# A helical minibinder against a VOC family protein

The target is a VOC family protein from Streptosporangiaceae, possibly a single domain of it, and the binder has 67 residues.

Target sequence: MTLGITHLVHANVVCADFDRSFDFYTRVLGARLIGRVFEFDAAADFQAILDVTGSVRCKAALLTWSDDDAATYLDLLCFADERGEPVPRTAKQPGLARLGLRVRDMTATLARIREHDVPVVAGPVTLTPMPGRHRHVLTIRDPDGTMLNLMEFPELGSGRG

Starting design: DRNSPRGLRARIMKLFKHLVRVVDAAPDKQSDAVKQLNKLINQLFMALSAGNPVDVDEIGREGEALM

Predicted structure:
């Protein structure tokens, strides 16, 4: 018998400055807020499941790029009373490295990335992992250094830009 | 497959969005009905964020009764 894992529910991204990261994901990357922004004090059960201690004021938002209510969503979380320093990861550093986000049009994506002065780590690069399959990939970082791969899959009917 | 894990989560998400819209549209944000709707919304948020168990059908019925 397996554990019965069925899908990836969300990815959680902790940020040092909620408004900065919220604006980045919504205004720059086009994510939509699901419901509302929540501010709450972390209760003992929330602290226990995250293996943290002490009462901590939290600010959170659920963000999506999908109209599918079953799709994986982003859980943006800020611990307002504790100031952790970002630890920007390199691609070879073990652990969770990056999130992959599909974009419809790399040209439009680059224009928007440059308009908002988003730091580019690498690319765009065209990868051809097998004949007839290519993708255009751009690597950026969010405001806390989280690495994001923005990927266009031209053979899957990307919009024309 | 509304009773699968993905289907259940989709129903939780849909109800969460619906109740938030109802509260956002309410003329009196301090009414007892809105306060109770916000408790239901918080339960749905904790289900979506922390995986807390919820009975989505019961929350749906409770929400309807408050409207």
């Amino acid at each position: 018998m397996t554990l019965g894992i069925t899908h990836l529910v969300h990815a959680n991204v902790v940020c040092a400055d909620f408004d900065r990261s919220f604006d980045f994901y919504t205004r720059v990357l086009g994510a939509r807020l699901i419901g509302r922004v929540f501010e709450f004090d972390a209760a003992a059960d929330f602290q226990a499941i995250l293996d943290v201690t002490g009462s901590v004021r939290c600010k959170a938002a659920l963000l999506t790029w999908s109209d599918d209510d079953a799709a994986t969503y982003l859980d943006l979380l800020c611990f307002a009373d504790e100031r952790g320093e970002p630890v920007p990861r390199t691609a070879k550093q073990p652990g969770l490295a990056r999130l992959g986000l599909r974009v419809r049009d790399m040209t439009a994506t680059l224009a928007r990335i440059r308009e908002h002065d988003v730091p580019v780590v690498a690319g765009p690069v065209t990868l051809t992992p097998m004949p007839g399959r290519h993708r255009h990939v751009l690597t950026i970082r969010d405001p806390d250094g989280t690495m994001l791969n923005l990927m266009e899959f031209p053979e899957l009917g990307s919009g024309r830009g | 497959d509304r009773n699968s894990p993905r289907g259940l989560r989709a129903r939780i998400m849909k109800l969460f969005k619906h109740l938030v819209r109802v509260v956002d549209a309410a003329p009196d944000k301090q009414s007892d009905a809105v306060k109770q709707l916000n408790k239901l919304i918080n339960q749905l948020f904790m289900a979506l964020s922390a995986g807390n168990p919820v009975d989505v059908d019961e929350i749906g019925r409770e929400g309807e009764a408050l409207m």

Every structure here is a model, and every statement about binding rests on a computed assessment of the interface, not a measurement.

Two binder helices meet the target. Helix 1 lies along the target loops that carry Thr6 and His7, Ile34 to Arg36, and Asp69 to Ala71. Helix 2 rests against the target's strands, reaching His10, Phe38, Phe40, Leu62, Tyr73 and Asp75, and also meets the target's helical Phe46.

All replacements are in the binder. Each design is built from and compared with the reference, the best design so far, and its replacements are carried forward only if it becomes the new reference.

## The two contacting helices

Design 1 combines R6Q, F16R and V23F. Arg6 lies against target His7 and Ala70 and hydrogen-bonds to the Ala70 backbone, Phe16 covers target Ile34, Gly35 and Phe38, and Val23 grazes target Arg36. The combination is strongly disfavored by the calculation, which finds no reliable placement for the binder. Putting a charge on the nonpolar patch under Phe16 is a plausible cause, though the three changes cannot be separated.

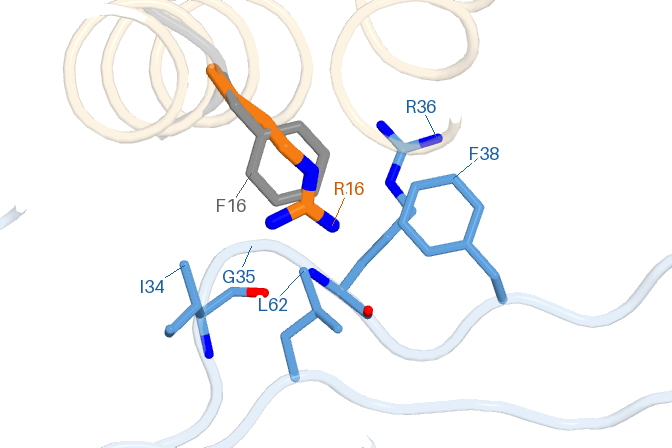
F16R, with the variant laid onto the earlier pose, near target Ile34, Gly35, Arg36, Phe38 and Leu62; close-ups show the old side chain in gray, the new one in orange and target residues in blue. Throughout, dashed lines are the polar contacts of just the one model drawn; the discussion ignores those that don't recur across predictions.

Design 2 makes A10P, D24G and N38H. Ala10 sits against target Asp69 and Ala70, while Asp24 brushes target Arg36 and Asn38 hydrogen-bonds to it. This design ranks far lower, and its binding mode is uncertain. Proline and glycine both tend to destabilize helices, so helix 1 may suffer, and the Arg36 hydrogen bond is also at risk.

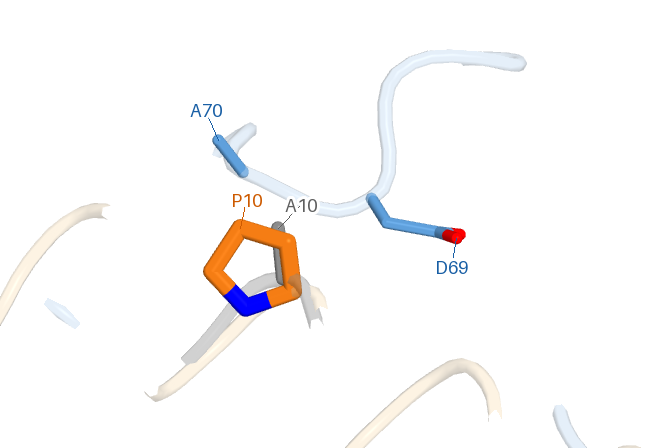
A10P beside target Asp69 and Ala70.

Design 3 carries M13K alone. Met13 nestles among target Ile34, Asp69 and Tyr73. The variant is predicted to bind more weakly. Lys13 keeps Ile34 and Asp69 and bonds to the Asp69 backbone, but loses Tyr73. Binder Arg9 also loses Tyr73, along with its hydrogen bonds to His7 and Ala70. New contacts from binder Val20 to Arg36 and Phe45 to Ala60 evidently do not compensate. Despite the nearby aspartate, this site seems to prefer a nonpolar side chain.

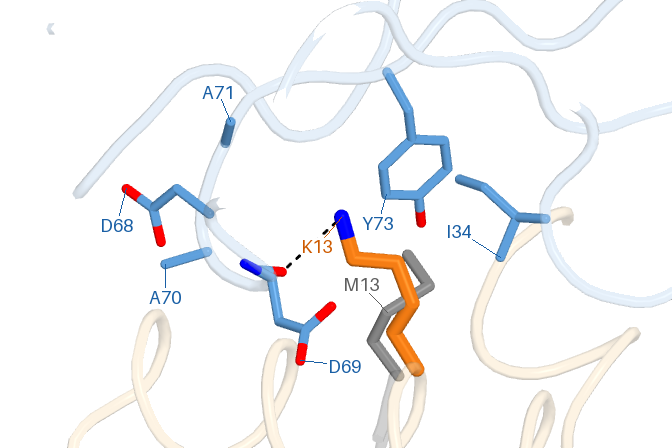
M13K among target Ile34, Asp68 to Ala71, and Tyr73.

Design 4 tries N42S in helix 2, where Asn42 only skims target Phe38. The ranking is essentially unchanged. Ser42 makes the same marginal contact, suggesting that neither residue contributes much.

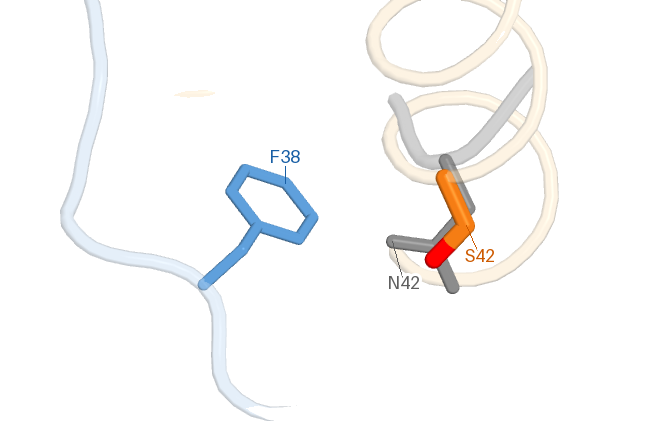
N42S near target Phe38.

## Around the target's Gly35 and Phe38

Design 5 introduces V20P at a helix 1 valine that rests on target Gly35. The replacement is expected to hurt badly, and no dependable complex emerges. Proline lacks the amide hydrogen needed for helical hydrogen bonding, so it probably distorts the helix where it passes close to the target backbone.

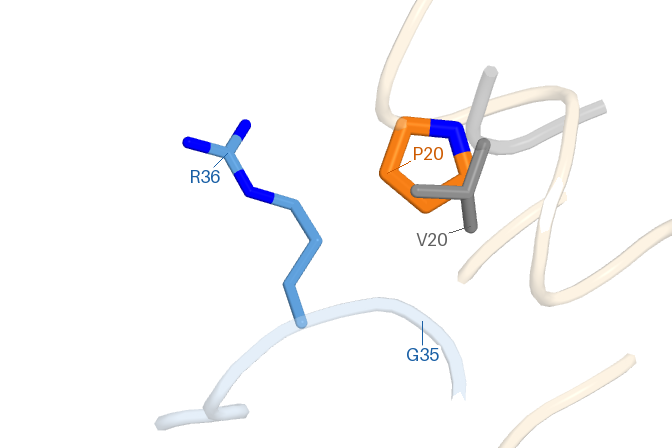
V20P beside target Gly35 and Arg36.

Design 6 uses F16W to enlarge the ring that covers target Ile34, Gly35 and Phe38. It is predicted to impair binding severely, leaving the binder's position unresolved. Tryptophan is still aromatic and largely nonpolar, so the likely problem is shape: its double ring may not fit where a phenyl ring does.

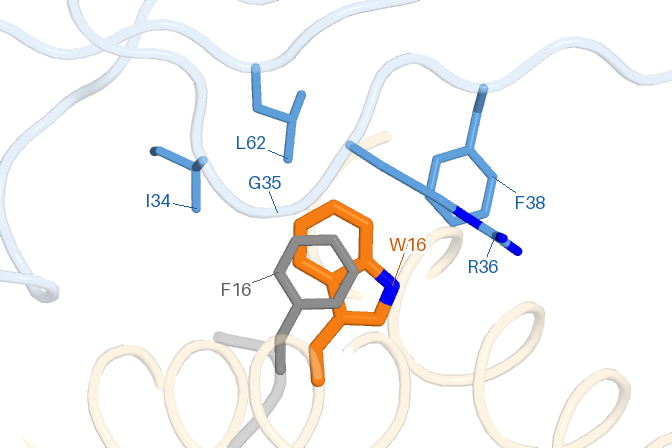
F16W with target Ile34, Gly35, Arg36, Phe38 and Leu62.

Design 7 makes F45M. In helix 2, Phe45 fits against target Phe38, Phe40 and Leu62. The calculation disfavors the change. Met45 still meets both phenylalanines but loses Leu62, so a broad, rigid ring appears to fill this hydrophobic surface better than a thin, flexible chain.

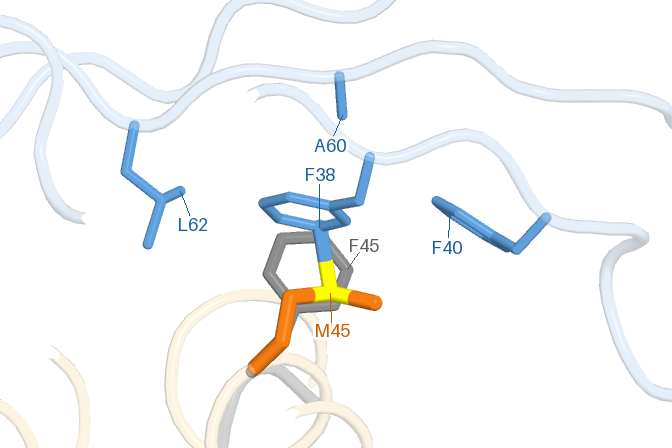
F45M among target Phe38, Phe40, Ala60 and Leu62.

## Around the target's His7, Asp69 and Arg36 loops

Design 8 joins R9N, M13F and F45Y. Arg9 hydrogen-bonds to target His7 and the backbone of Ala70 and Ala71, and leans on Val9, Ala70 and Tyr73. Met13 touches target Ile34, Asp69 and Tyr73, and Phe45 touches target Phe38, Phe40 and Leu62. Together the replacements rank far lower, with no trustworthy docking. Asparagine may be too short, phenylalanine too rigid or the tyrosine hydroxyl too polar, and this design cannot tell which.

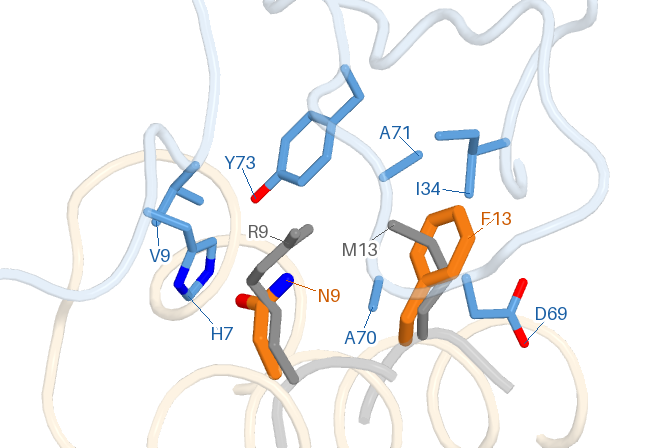
R9N and M13F near target His7, Val9, Ile34, Asp69 to Ala71, and Tyr73.

Design 9 applies R9Q alone to the same arginine, which links target His7 and Val9 with Ala70, Ala71 and Tyr73. It is predicted to bind more tightly and becomes the reference. Gln9 keeps only the His7 hydrogen bond, so the contacts do not explain the gain. Perhaps a smaller, neutral side chain is less costly to bury here than a charged one.

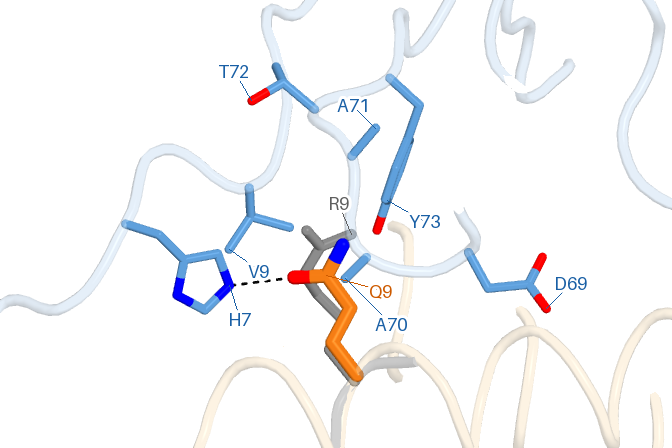
R9Q among target His7, Val9 and Asp69 to Tyr73.

Design 10 makes P5D near the start of helix 1, where Pro5 touches target Thr6. It ranks level with the reference. Asp5 keeps that contact and adds a hydrogen bond to Thr6, which may be worth little at an edge where water can serve as an equally good partner.

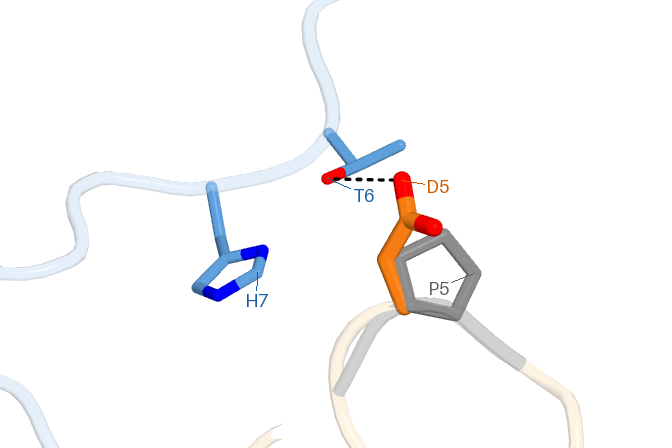
P5D beside target Thr6 and His7.

Design 11 tests K14R at a lysine that just reaches target Asp69. The calculation shows no clear preference, and Lys14 stays. Arg14 forms a salt bridge with Asp69, but binder Lys17 already pairs with that aspartate, so a second partner may add little.

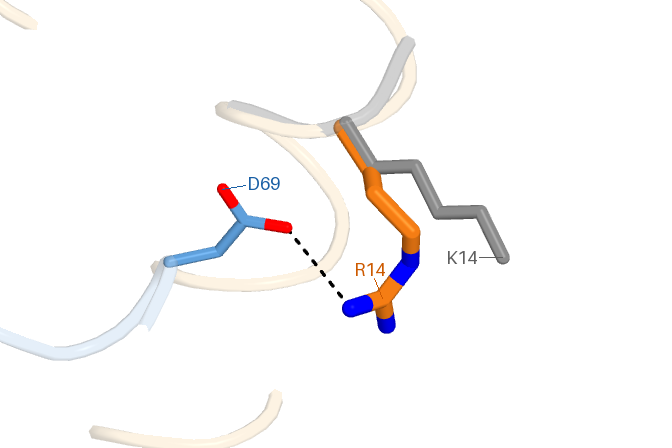
K14R near target Asp69.

Design 12 brings in D24W, replacing an aspartate in glancing contact with target Arg36. Predicted binding is much weaker. Trp24 finds no consistent partner on the target. Losing an acid near Arg36 or exposing a large hydrophobic ring could matter, but so faint an original contact does not account for the size of the drop.

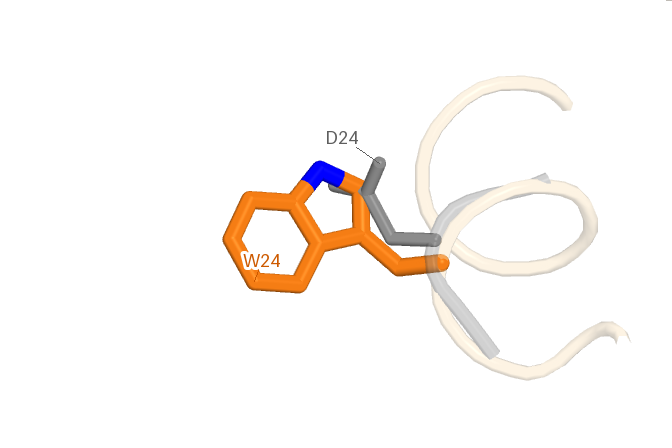
D24W, with the old binder laid onto the new pose and no target residue close enough to be drawn.

Design 13 combines R6Q, A10D and I41F. Arg6 touches target His7 and bonds to the Ala70 backbone, Ala10 lies against target Asp69 and Ala70, and Ile41 rests on target Phe38. The set is expected to hurt greatly, and the model settles on no convincing arrangement. Asp10 would bring a negative charge next to Asp69, although a lost Arg6 bond or crowding by Phe41 could also contribute.

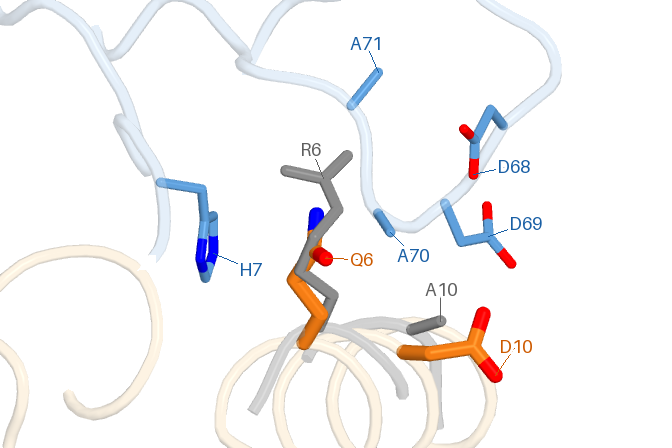
R6Q and A10D near target His7 and Asp68 to Ala71.

## The target's strands and the Ile34 patch

Design 14 makes K14R, V23T and S49A. Lys14 and Val23 lightly touch target Asp69 and Arg36, respectively. Ser49 hydrogen-bonds to target Asp75 and, through its backbone, to His10. This design is favored by the calculation and becomes the reference, with all three replacements kept.

Arg14 and Thr23 remain marginal contacts, Ala49 only brushes His10, Leu62 and Asp75, and binder Asp24 gains a salt bridge with Arg36. That pairing may help, as may alanine's preference for helices. K14R made no clear difference alone, which points toward the other two replacements without singling out either.

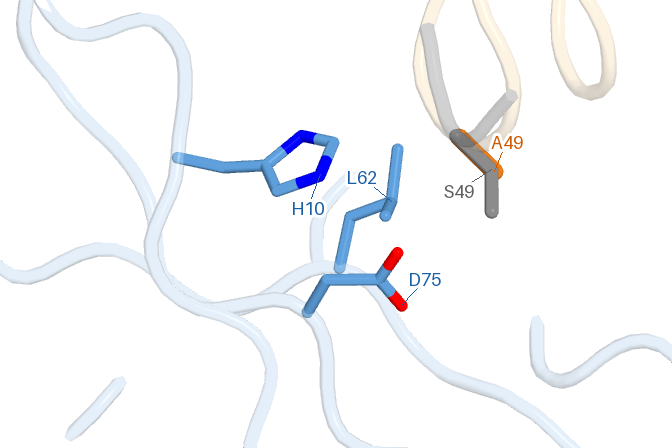
S49A beside target His10, Leu62 and Asp75.

Design 15 carries R6Y, F16Y and G60I. Arg6 meets target His7 and the Ala70 backbone, Phe16 lies over target Ile34, Gly35 and Phe38, and Gly60 in helix 3 has no regular target contact. The design ranks lower. Tyr6 touches His7 and Ala70 without the hydrogen bond, and Ile60 remains off the interface. Tyr16 keeps the old contacts and adds bonds to the backbone of Ile34 and Arg36, but binder Ile41 loses Phe38. The losses may outweigh the new bonds, though no single replacement can be blamed.

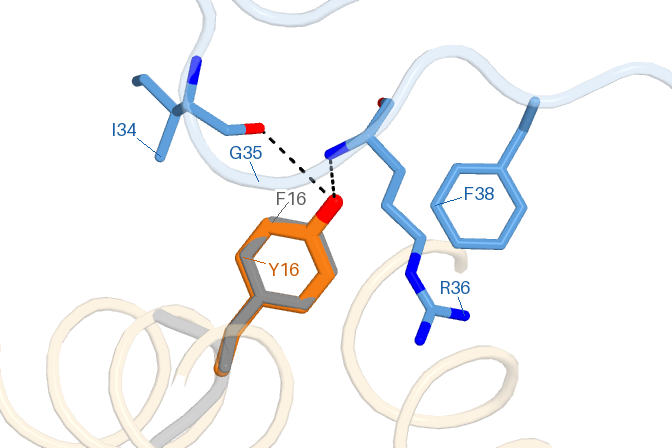
F16Y with target Ile34, Gly35, Arg36 and Phe38.

Design 16 groups M13F, F16V and A49Q. Met13 and Phe16 flank target Ile34, with the former also reaching Asp69 and Tyr73 and the latter Gly35 and Phe38. Ala49 is loosely in touch with target His10, Leu62 and Asp75. The calculation strongly disfavors this combination.

Phe13 keeps the methionine's partners, and Gln49 reaches Phe40 and bonds to Asp75, but Val16 merely grazes Gly35. Binder Gln9 trades His7 for Asp69, Ala70 and Tyr73, while Pro5 loses Thr6 and Lys17 loses Ile34. An underfilled site at position 16 and a shifted helix 1 are plausible contributors.

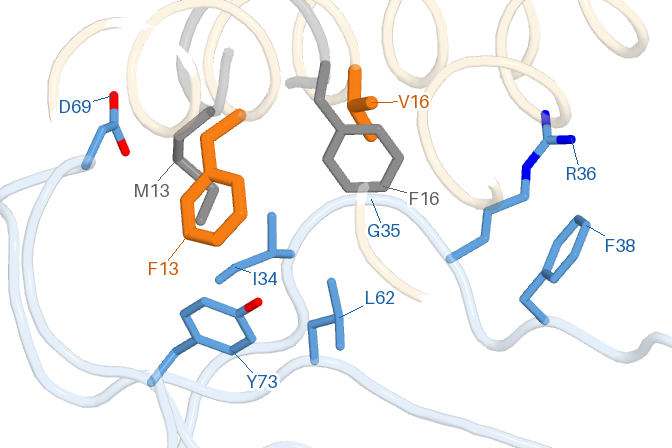
M13F and F16V among target Ile34, Gly35, Arg36, Phe38, Leu62, Asp69 and Tyr73.

Design 17 makes M13L, F16I and V20L along one face of helix 1. Met13 contacts target Ile34, Asp69 and Tyr73, Phe16 contacts Ile34, Gly35 and Phe38, and Val20 now contacts both Gly35 and Arg36. The variant is predicted to bind far more weakly and cannot be placed with confidence. All three new residues are hydrophobic, which suggests that this face also needs the right shapes.

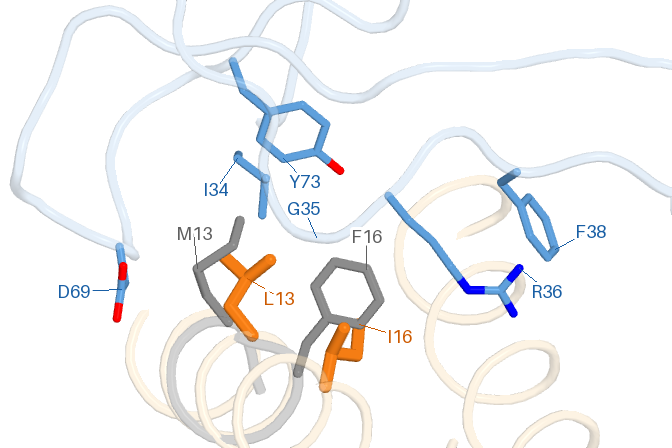
M13L and F16I near target Ile34, Gly35, Arg36, Phe38, Asp69 and Tyr73.

Design 18 tries M13N at the methionine between target Ile34, Asp69 and Tyr73. It is predicted to impair binding. Asn13 touches Asp69 and bonds to its backbone but reaches neither Ile34 nor Tyr73. As with lysine, a hydrogen bond seems a poor exchange for nonpolar contact here.

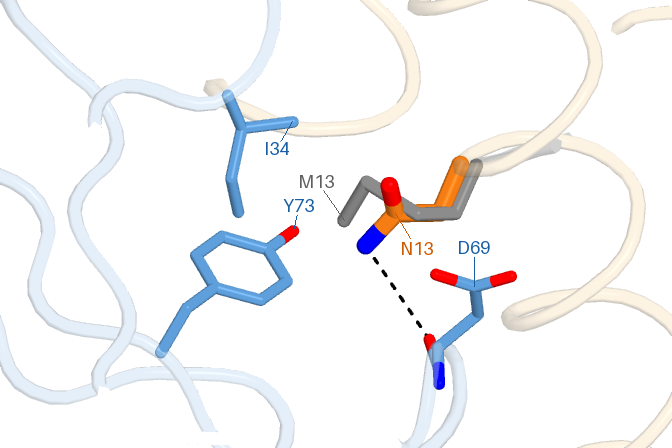
M13N with target Ile34, Asp69 and Tyr73.

Design 19 makes L48Y. The Leu48 side chain fits against target Leu62 and Tyr73, and its backbone hydrogen-bonds to His10 and Tyr73. The replacement ranks far lower. Tyr48 retains only a contact with Tyr73, and both backbone bonds disappear, although binder Phe45 gains target Ala60. The larger ring probably keeps this end of helix 2 from seating against the strands.

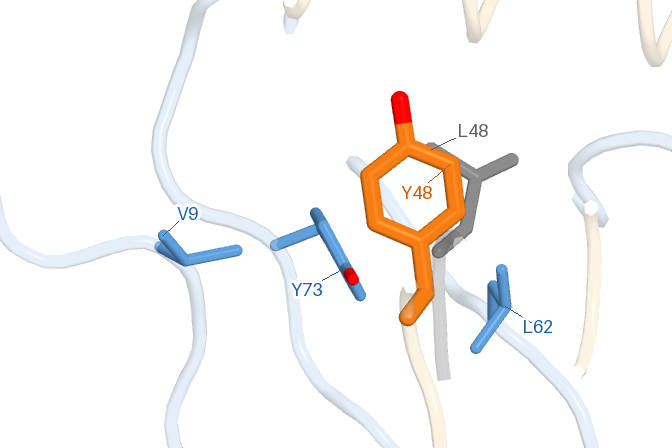
L48Y beside target Val9, Leu62 and Tyr73.

## The resulting interface

The best design overall is design 14, which differs from the start by R9Q, K14R, V23T and S49A. It ranks far higher than the starting design, and its interface is predicted with confidence.

Final sequence: DRNSPRGLQARIMRLFKHLVRVTDAAPDKQSDAVKQLNKLINQLFMALAAGNPVDVDEIGREGEALM

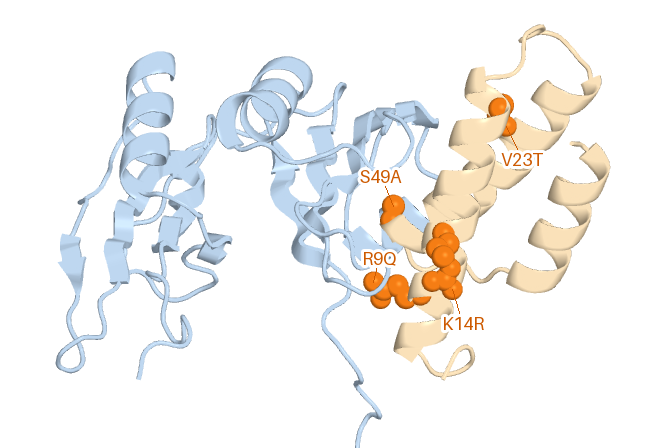
The whole final complex, with the target in pale blue, the binder in pale orange and side chains that differ from the start as orange spheres.

The predictions favor a closely fitted nonpolar core. On helix 1, that means methionine at 13, spanning target Ile34 and Tyr73, and phenylalanine at 16, covering Ile34, Gly35 and Phe38. On helix 2, it means phenylalanine at 45, against target Phe38, Phe40 and Leu62, and leucine at 48, where the backbone can bond to His10 and Tyr73. Ala10, Val20 and Ile41 complete this face of the binder, though their side-chain requirements are less well tested.

Around the core, the calculation prefers glutamine to arginine at 9, facing target His7. The best design also keeps Arg6 at the target's Ala70 backbone, Lys17 paired with Asp69, and Asp24 and Asn38 on Arg36. It accommodates alanine at 49, and positions 5, 14 and 42 tolerate the replacements tried.

The predictions argue against proline within helix 1, lysine or asparagine at 13, methionine at 45, tryptophan at 16 or 24, and tyrosine at 48. An added hydrogen bond or salt bridge does not by itself promise tighter predicted binding to this target, especially when it comes at the cost of nonpolar fit.